Nanobody variants against a PRD domain-containing protein from Eubacteriales

Target, the PRD domain-containing protein (possibly a single domain of it): MELKEELYTRLQILEDGGLISDRVTACCKQVIELILEEKPDVDGERFGMFVTHLAMAMQRVRTGQQENPIDSQVLETVKMDVAYPRAEAFSRKMFPVCGVEFPQTEQDFLKVHLCNLFT

Starting nanobody: QLQLVESGGGLVQPGGSLRLSCEASGFPLSGFDVGWYRQAPGKQRELVAFIFDYGYPIYADSVKGRFTISRDNAKNTVYLQMNSLRPEDTAIYYCAAYLERVGGSEEYWGKGTPVTVSS

Modelled complex:
């Protein structure tokens, strides 16, 4: 698929640039397949942005860095979004294939990005 | 100096409209999540609307359908269009920008722009 190959190329660029490891690239390719299965009509621009955020989150965890928590009022508001239940359910399929143990702060950010993707 | 400057506040009658602007000076807003918050006298500051760097907007229930947040990165500005204003919307409105980057979030706040909804 042209979109899938475009995203694989973007991941390779990040890996060649030293921004992510080859392990992160491999895991992101698996997530790309899961997302296309879940939402075949996914918006390409949103998908590309999500994949980049996911790759960088995996890399942060692998290198022992972590993001600050999202603002609590923002998180509470996102949890009320109609897309949040779908994002939450999908995250349970996605996290196991990521090859890292995401801390809650990263899980919250990734679920917010999934809400945008499924909107 | 890194600053956020709000403008567009004022006195308006119930049912009226205002458009608030939040312009960043000294840094590009691209890459930042931006929120509008408000604080009425004697109350805690509350989230009104929030827009992620990738364009995903969220709204507090009290303003859904009446307010619209948008961003124009070319003008380095985030807007809050406020329609169907009510007396309970009276508050000082603050813009805040958050960098979602690793290593502790950078957080910038404007000084606020007052909005009074009264006949």
């Amino acid at each position: 698929m042209e979109l899938k190959e475009e995203l694989y190329t973007r991941l390779q660029i990040l890996e060649d640039g030293g921004l992510i490891s080859d392990r992160v690239t491999a895991c992101c390719k698996q997530v790309i397949e899961l997302i296309l299965e879940e939402k075949p009509d996914v918006d390409g621009e949103r998908f590309g942005m999500f994949v980049t955020h996911l790759a960088m989150a995996m890399q942060r965890v692998r290198t022992g860095q972590q993001e600050n928590p999202i603002d609590s009022q923002v998180l509470e508001t996102v949890k009320m979004d109609v897309a949040y239940p779908r994002a939450e359910a999908f995250s349970r399929k996605m996290f196991p294939v990521c090859g890292v143990e995401f801390p809650q702060t990263e899980q919250d950010f990734l679920k917010v990005h999934l809400c945008n993707l499924f909107t | 100096q890194l600053q956020l400057v709000e403008s567009g506040g004022g006195l308006v009658q119930p049912g009226g409209s205002l458009r608030l602007s939040c312009e960043a000076s000294g840094f590009p807003l691209s890459g930042f999540d931006v929120g509008w918050y408000r604080q009425a006298p004697g109350k805690q500051r509350e989230l009104v609307a929030f827009i992620f760097d990738y364009g995903y907007p969220i709204y507090a229930d009290s303003v859904k359908g009446r307010f619209t947040i948008s961003r124009d990165n070319a003008k380095n500005t985030v807007y809050l269009q406020m329609n169907s204003l009510r007396p309970e919307d009276t508050a000082i409105y603050y813009c805040a920008a958050y960098l979602e980057r690793v290593g502790g979030s950078e957080e910038y706040w404007g000084k606020g722009t007052p909005v009074t909804v009264s006949s």

The site is largely helical. The nanobody's CDR2 covers target residues M49, V74, T77, V78, V112, H113 and N116, with framework residue L47 alongside at target Q73 and V74. CDR3 reaches a more polar stretch around target R60, Q65 and N68. Numbering is sequential along each chain and follows no antibody scheme.

All structures here are predicted, and the outcomes are computed from their interfaces, not measured. Each mutant is made from and compared with the reference, the best design up to that point.

1. Y54N and I58W change CDR2 together. Y54 lies against target M49, H113 and N116 and hydrogen bonds to H113, while I58 rests on target V74, T77 and V78. The mutant comes out far behind in the prediction and cannot be placed reliably on the target. Losing a ring at 54 or crowding the helix at 58 could each be responsible.

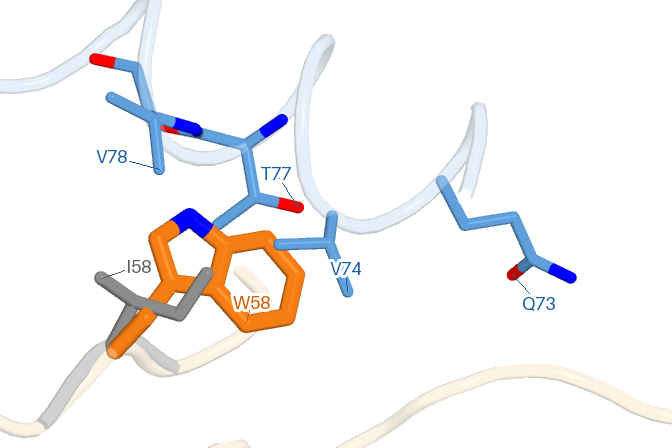
I58W overlaid on the reference pose, with the old side chain gray, the new one orange and target Q73, V74, T77 and V78 blue. Dashes in these pictures mark polar contacts in a single prediction; some don't hold up in repeat predictions, and the text doesn't count them.

2. V102L lengthens a CDR3 side chain that touches target R60 and Q65. The prediction is essentially unchanged, so valine stays. Leucine keeps only the R60 contact, and its extra carbon appears to buy nothing.

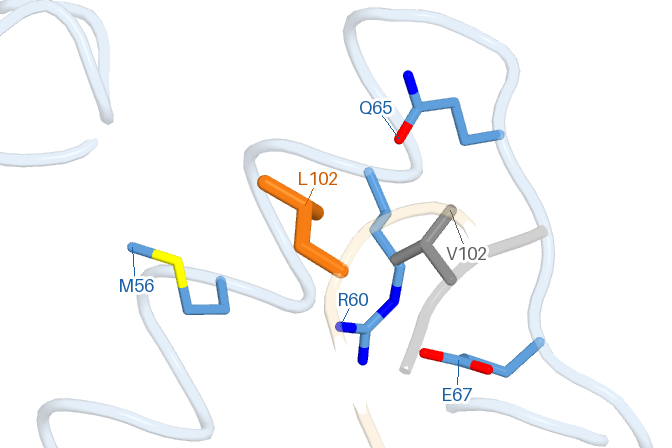
V102L near target R60, Q65 and E67, with the old binder overlaid on the new pose.

3. I58S is paired with S105T. I58 covers target V74, T77 and V78, and S105 in CDR3 hydrogen bonds to target N68. This pair falls far behind, with no dependable binding geometry. A small polar serine would cover the valines poorly, although the added methyl at 105 may share the blame.

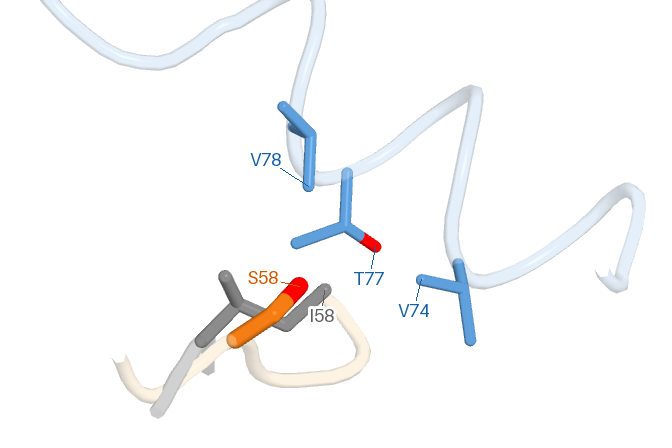
I58S beside target V74, T77 and V78.

4. D53S and Y56Q replace a CDR2 aspartate that grazes target H53 and a tyrosine that hydrogen bonds to target D81 and leans on N116. The prediction puts the mutant behind. Its placement is uncertain, so the loss of aromatic surface at 56 is only one possible cause.

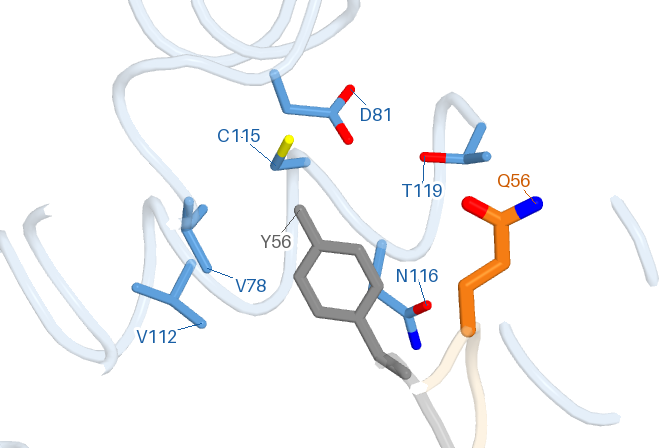
Y56Q among target D81, V112, C115 and N116.

5. E100R reverses the charge of a CDR3 residue that only brushes target H53, E67 and H113. It comes out far ahead and becomes the reference. Arginine forms a salt bridge with target E67 and lies against both E67 and F109. The likely benefit is that an acid near another acid gives way to a complementary charge, on a chain long enough to reach the aromatic ring.

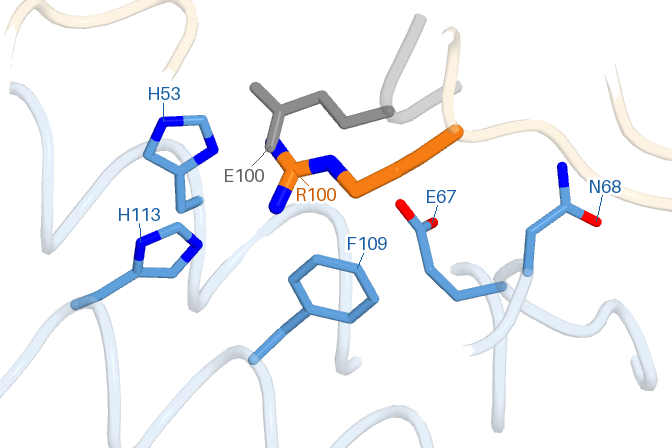
E100R with target H53, E67, F109 and H113.

6. R101G removes the neighboring CDR3 side chain, which has only a glancing contact with target E67. The result is about level, and R101 is retained. The glycine backbone hydrogen bonds to E67, while binder R100 loses its close packing against that residue, so the effects may offset each other.

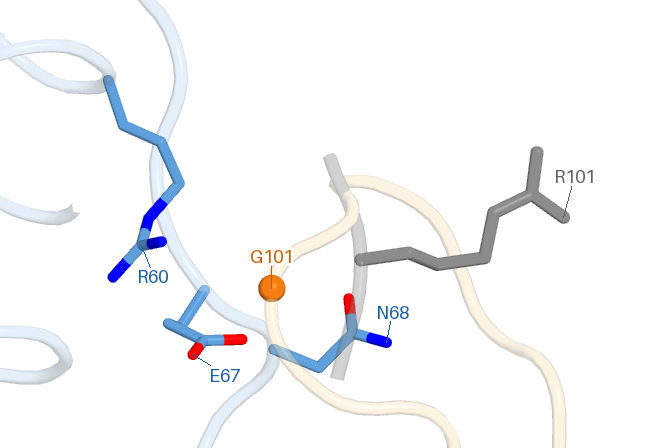
R101G near target R60, E67 and N68.

7. R100I puts a branched hydrophobic residue in place of the arginine that pairs with target E67 and touches F109. The mutant lands far behind. Isoleucine still reaches F109 but no longer engages E67, which suggests that nonpolar contact alone cannot stand in for arginine's charge and reach.

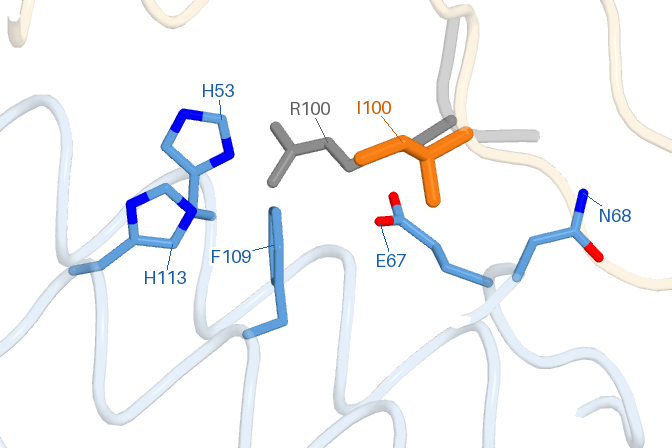
R100I with target E67, N68 and F109.

8. F50W enlarges a CDR2 ring that sits on target V74. Neither version leads in the prediction, and F50 stays. Tryptophan still meets V74, while binder F52 trades target I70 for V78. Hydrogen bonds from binder R45 to target Q73 and binder Y54 to target H113 disappear, so the larger ring seems to rearrange the interface without improving it.

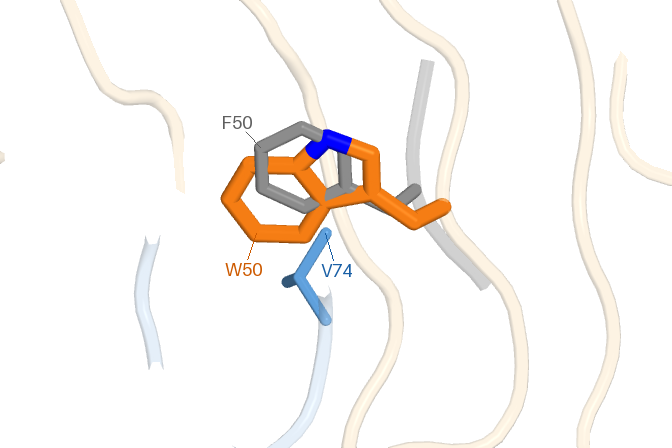
F50W against target V74.

9. R101S shortens the arginine at the fringe of target E67. This is effectively a tie, and the reference stands. Serine is just as marginal to E67, and together with the glycine result this suggests that the side chain at 101 contributes little.

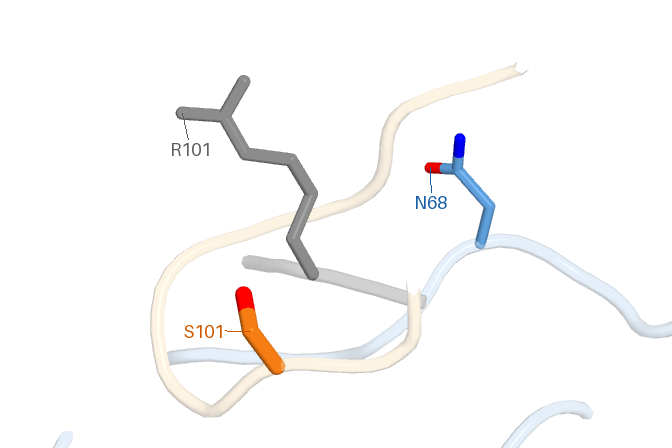
R101S beside target N68.

10. Y54F removes the hydroxyl from a ring that, in the current reference, contacts target M49, H53, H113 and N116 and hydrogen bonds to H113. The mutant comes out ahead and is carried forward. Phenylalanine keeps M49, H113 and N116 and picks up V112, giving up H53 and the hydrogen bond. Binder F52 also shifts from target I70 to V78, and binder R100 sits less snugly on target E67. A buried hydroxyl must repay the cost of shedding water, and this partly nonpolar patch may simply suit a plain ring better.

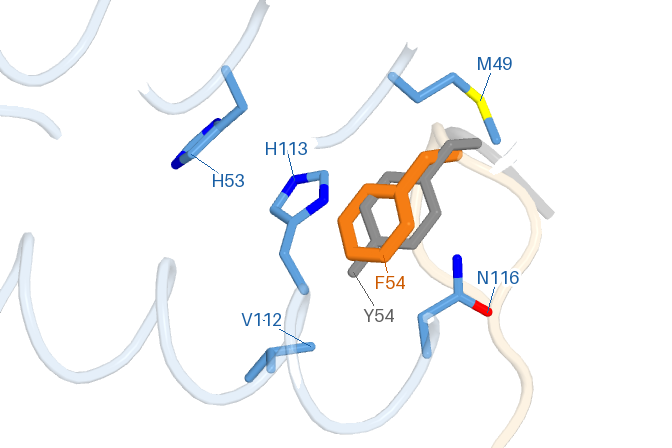
Y54F among target M49, H53, V112, H113 and N116.

11. Y56K puts a flexible cation where tyrosine now lies across target V112, C115 and N116. In the prediction it trails far behind. Lysine makes a salt bridge with target D81 but abandons the ring's contacts, and an ion pair that competes with water is probably poor compensation.

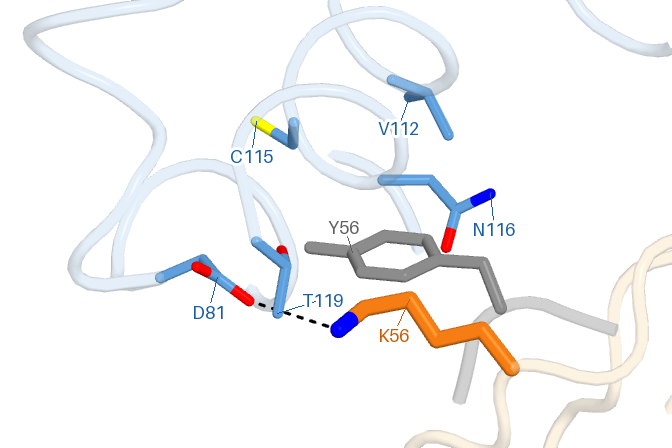
Y56K with target D81, V112, C115 and N116.

12. F54H and R100I alter both loops. F54 contacts target M49, V112, H113 and N116, and R100 engages target E67 and F109. The combination ends up far behind, without a trustworthy placement. R100I is already very costly alone in mutant 7, so this says little about histidine at 54.

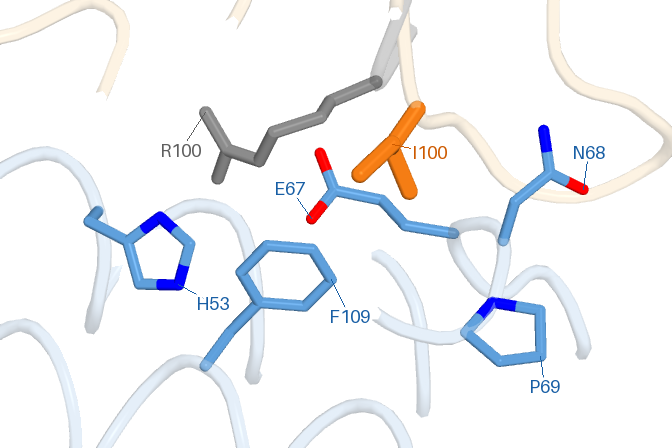
R100I overlaid on the reference pose, near target E67, N68 and F109.

13. Y56F and P57R change adjacent CDR2 residues. Y56 covers target V112, C115 and N116, while P57 has no consistent target contact. The pair comes out ahead, and both replacements join the reference. F56 keeps the same partners and R57 gains no stable one, but in CDR3, R100 closes onto target E67 again and the R101 backbone hydrogen bonds to target N68. The local contacts do not explain the gain, and neither replacement can be credited alone.

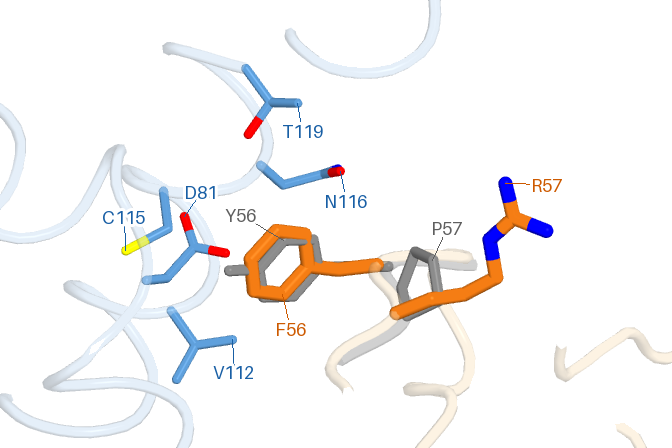
Y56F and P57R with target D81, V112, C115 and N116.

14. F56K comes with R101S. F56 rests on target V112, C115 and N116, and the R101 backbone bonds to target N68. The prediction places this mutant far behind. K56 pairs with target D81 and keeps N116 but leaves V112 and C115, while the S101 backbone bonds to target E67. Binder Y37, L47 and G104 also lose contacts. Given mutants 9 and 11, lysine is the likelier cause.

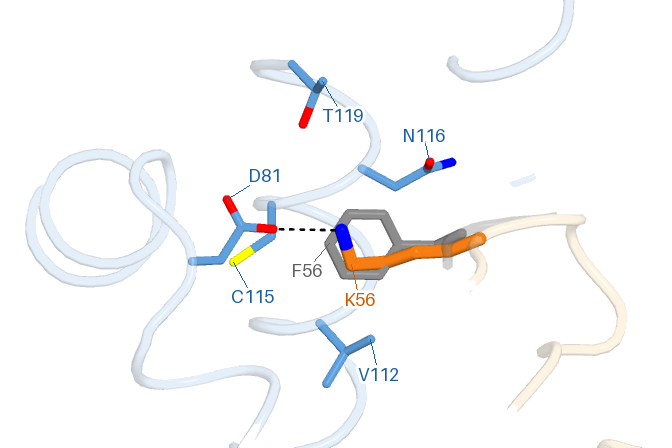
F56K near target D81, V112, C115 and N116.

15. F54L substitutes an aliphatic side chain for the ring that meets target M49, V112, H113 and N116. It comes out behind. Leucine holds H113 and N116 but misses M49 and V112, so hydrophobicity without the ring's breadth appears insufficient.

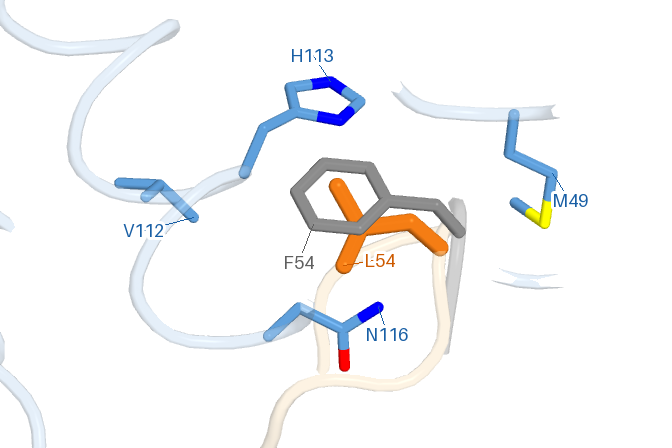
F54L among target M49, V112, H113 and N116.

16. F54T puts a small, branched, polar residue in place of that same ring, between target M49 and the helix carrying V112, H113 and N116. The mutant also finishes behind. Threonine touches target M49 and H53 but loses that helix. Like leucine, it seems too small to span the patch.

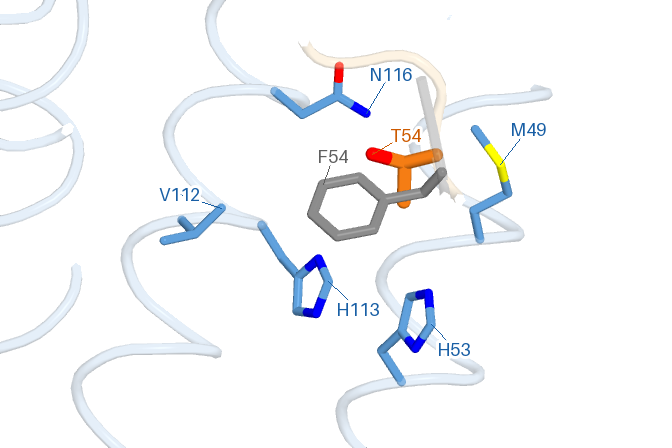
F54T with target M49, H53, V112, H113 and N116.

17. Y98I replaces a CDR3 tyrosine that only skims target D71. The prediction hardly moves, and Y98 is kept. Isoleucine has no lasting target contact, binder Y37 loses its hydrogen bond to D71, and binder R100 loses both its packing and its salt bridge with target E67. These losses leave the tie unexplained, and they caution against attributing all of arginine's benefit to that bridge.

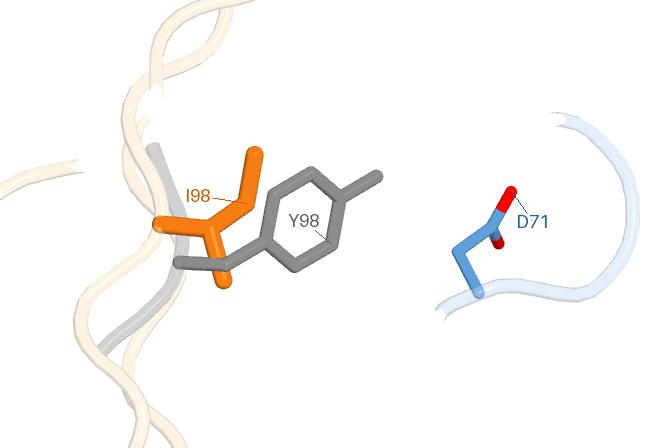
Y98I beside target D71.

18. F56L and V102P replace the ring on target V112, C115 and N116 and the valine on target R60 and Q65. Together they drop far behind. Leucine retains only N116, proline makes just faint contact with target R60, Q65 and E67, and binder L47 loses target T77. Ring loss would fit the other results at 56, but proline may also distort CDR3.

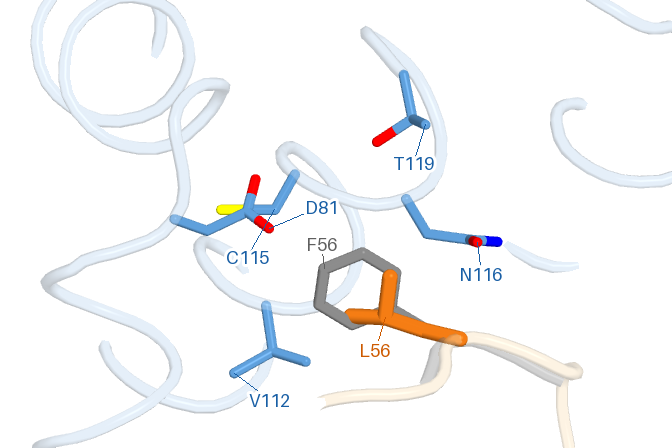
F56L near target V112, C115 and N116.

19. I58V trims a carbon from the side chain on target V74, T77 and V78. It runs about even with the reference, which keeps isoleucine. Valine loses V74 but holds T77 and V78, apparently enough nonpolar cover for this spot.

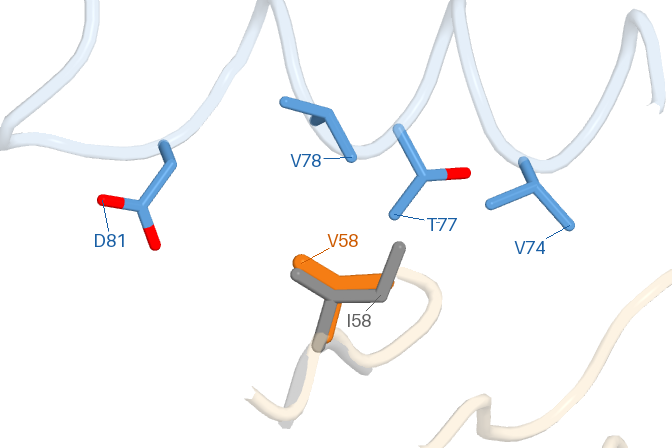
I58V against target V74, T77 and V78.

The best design overall is mutant 13, which carries Y54F, Y56F, P57R and E100R. It comes out far ahead of the start in the prediction, and its interface is modelled with confidence.

Final nanobody: QLQLVESGGGLVQPGGSLRLSCEASGFPLSGFDVGWYRQAPGKQRELVAFIFDFGFRIYADSVKGRFTISRDNAKNTVYLQMNSLRPEDTAIYYCAAYLRRVGGSEEYWGKGTPVTVSS

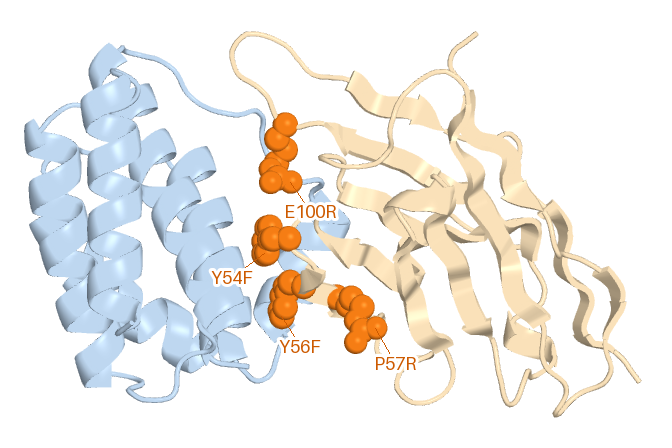
The final complex, with the target pale blue, the binder pale orange and the side chains that differ from the start as orange spheres.

For this target, the predictions favor a broad hydrophobic CDR2 face over the helices. Binder position 54 does best with phenylalanine spanning target M49, V112, H113 and N116, ahead of tyrosine, leucine and threonine. Position 56 favors an aromatic ring over target V112, C115 and N116, though phenylalanine's edge over tyrosine is seen only together with R57. Position 58 accepts isoleucine or valine, next to binder L47, F50 and F52 on target V74.

In CDR3, the predictions favor arginine at 100, near target E67 and F109, while the following loop residues contact target R60, Q65 and N68. Positions 98, 101 and 102, like 50 in CDR2, tolerate the single replacements tried without gaining from them. The predictions argue against glutamate or isoleucine at 100, smaller side chains at 54, and trading the ring at 56 for a salt bridge to target D81. Serine or tryptophan at 58 and proline at 102 are also suspect, although each appears only alongside another replacement.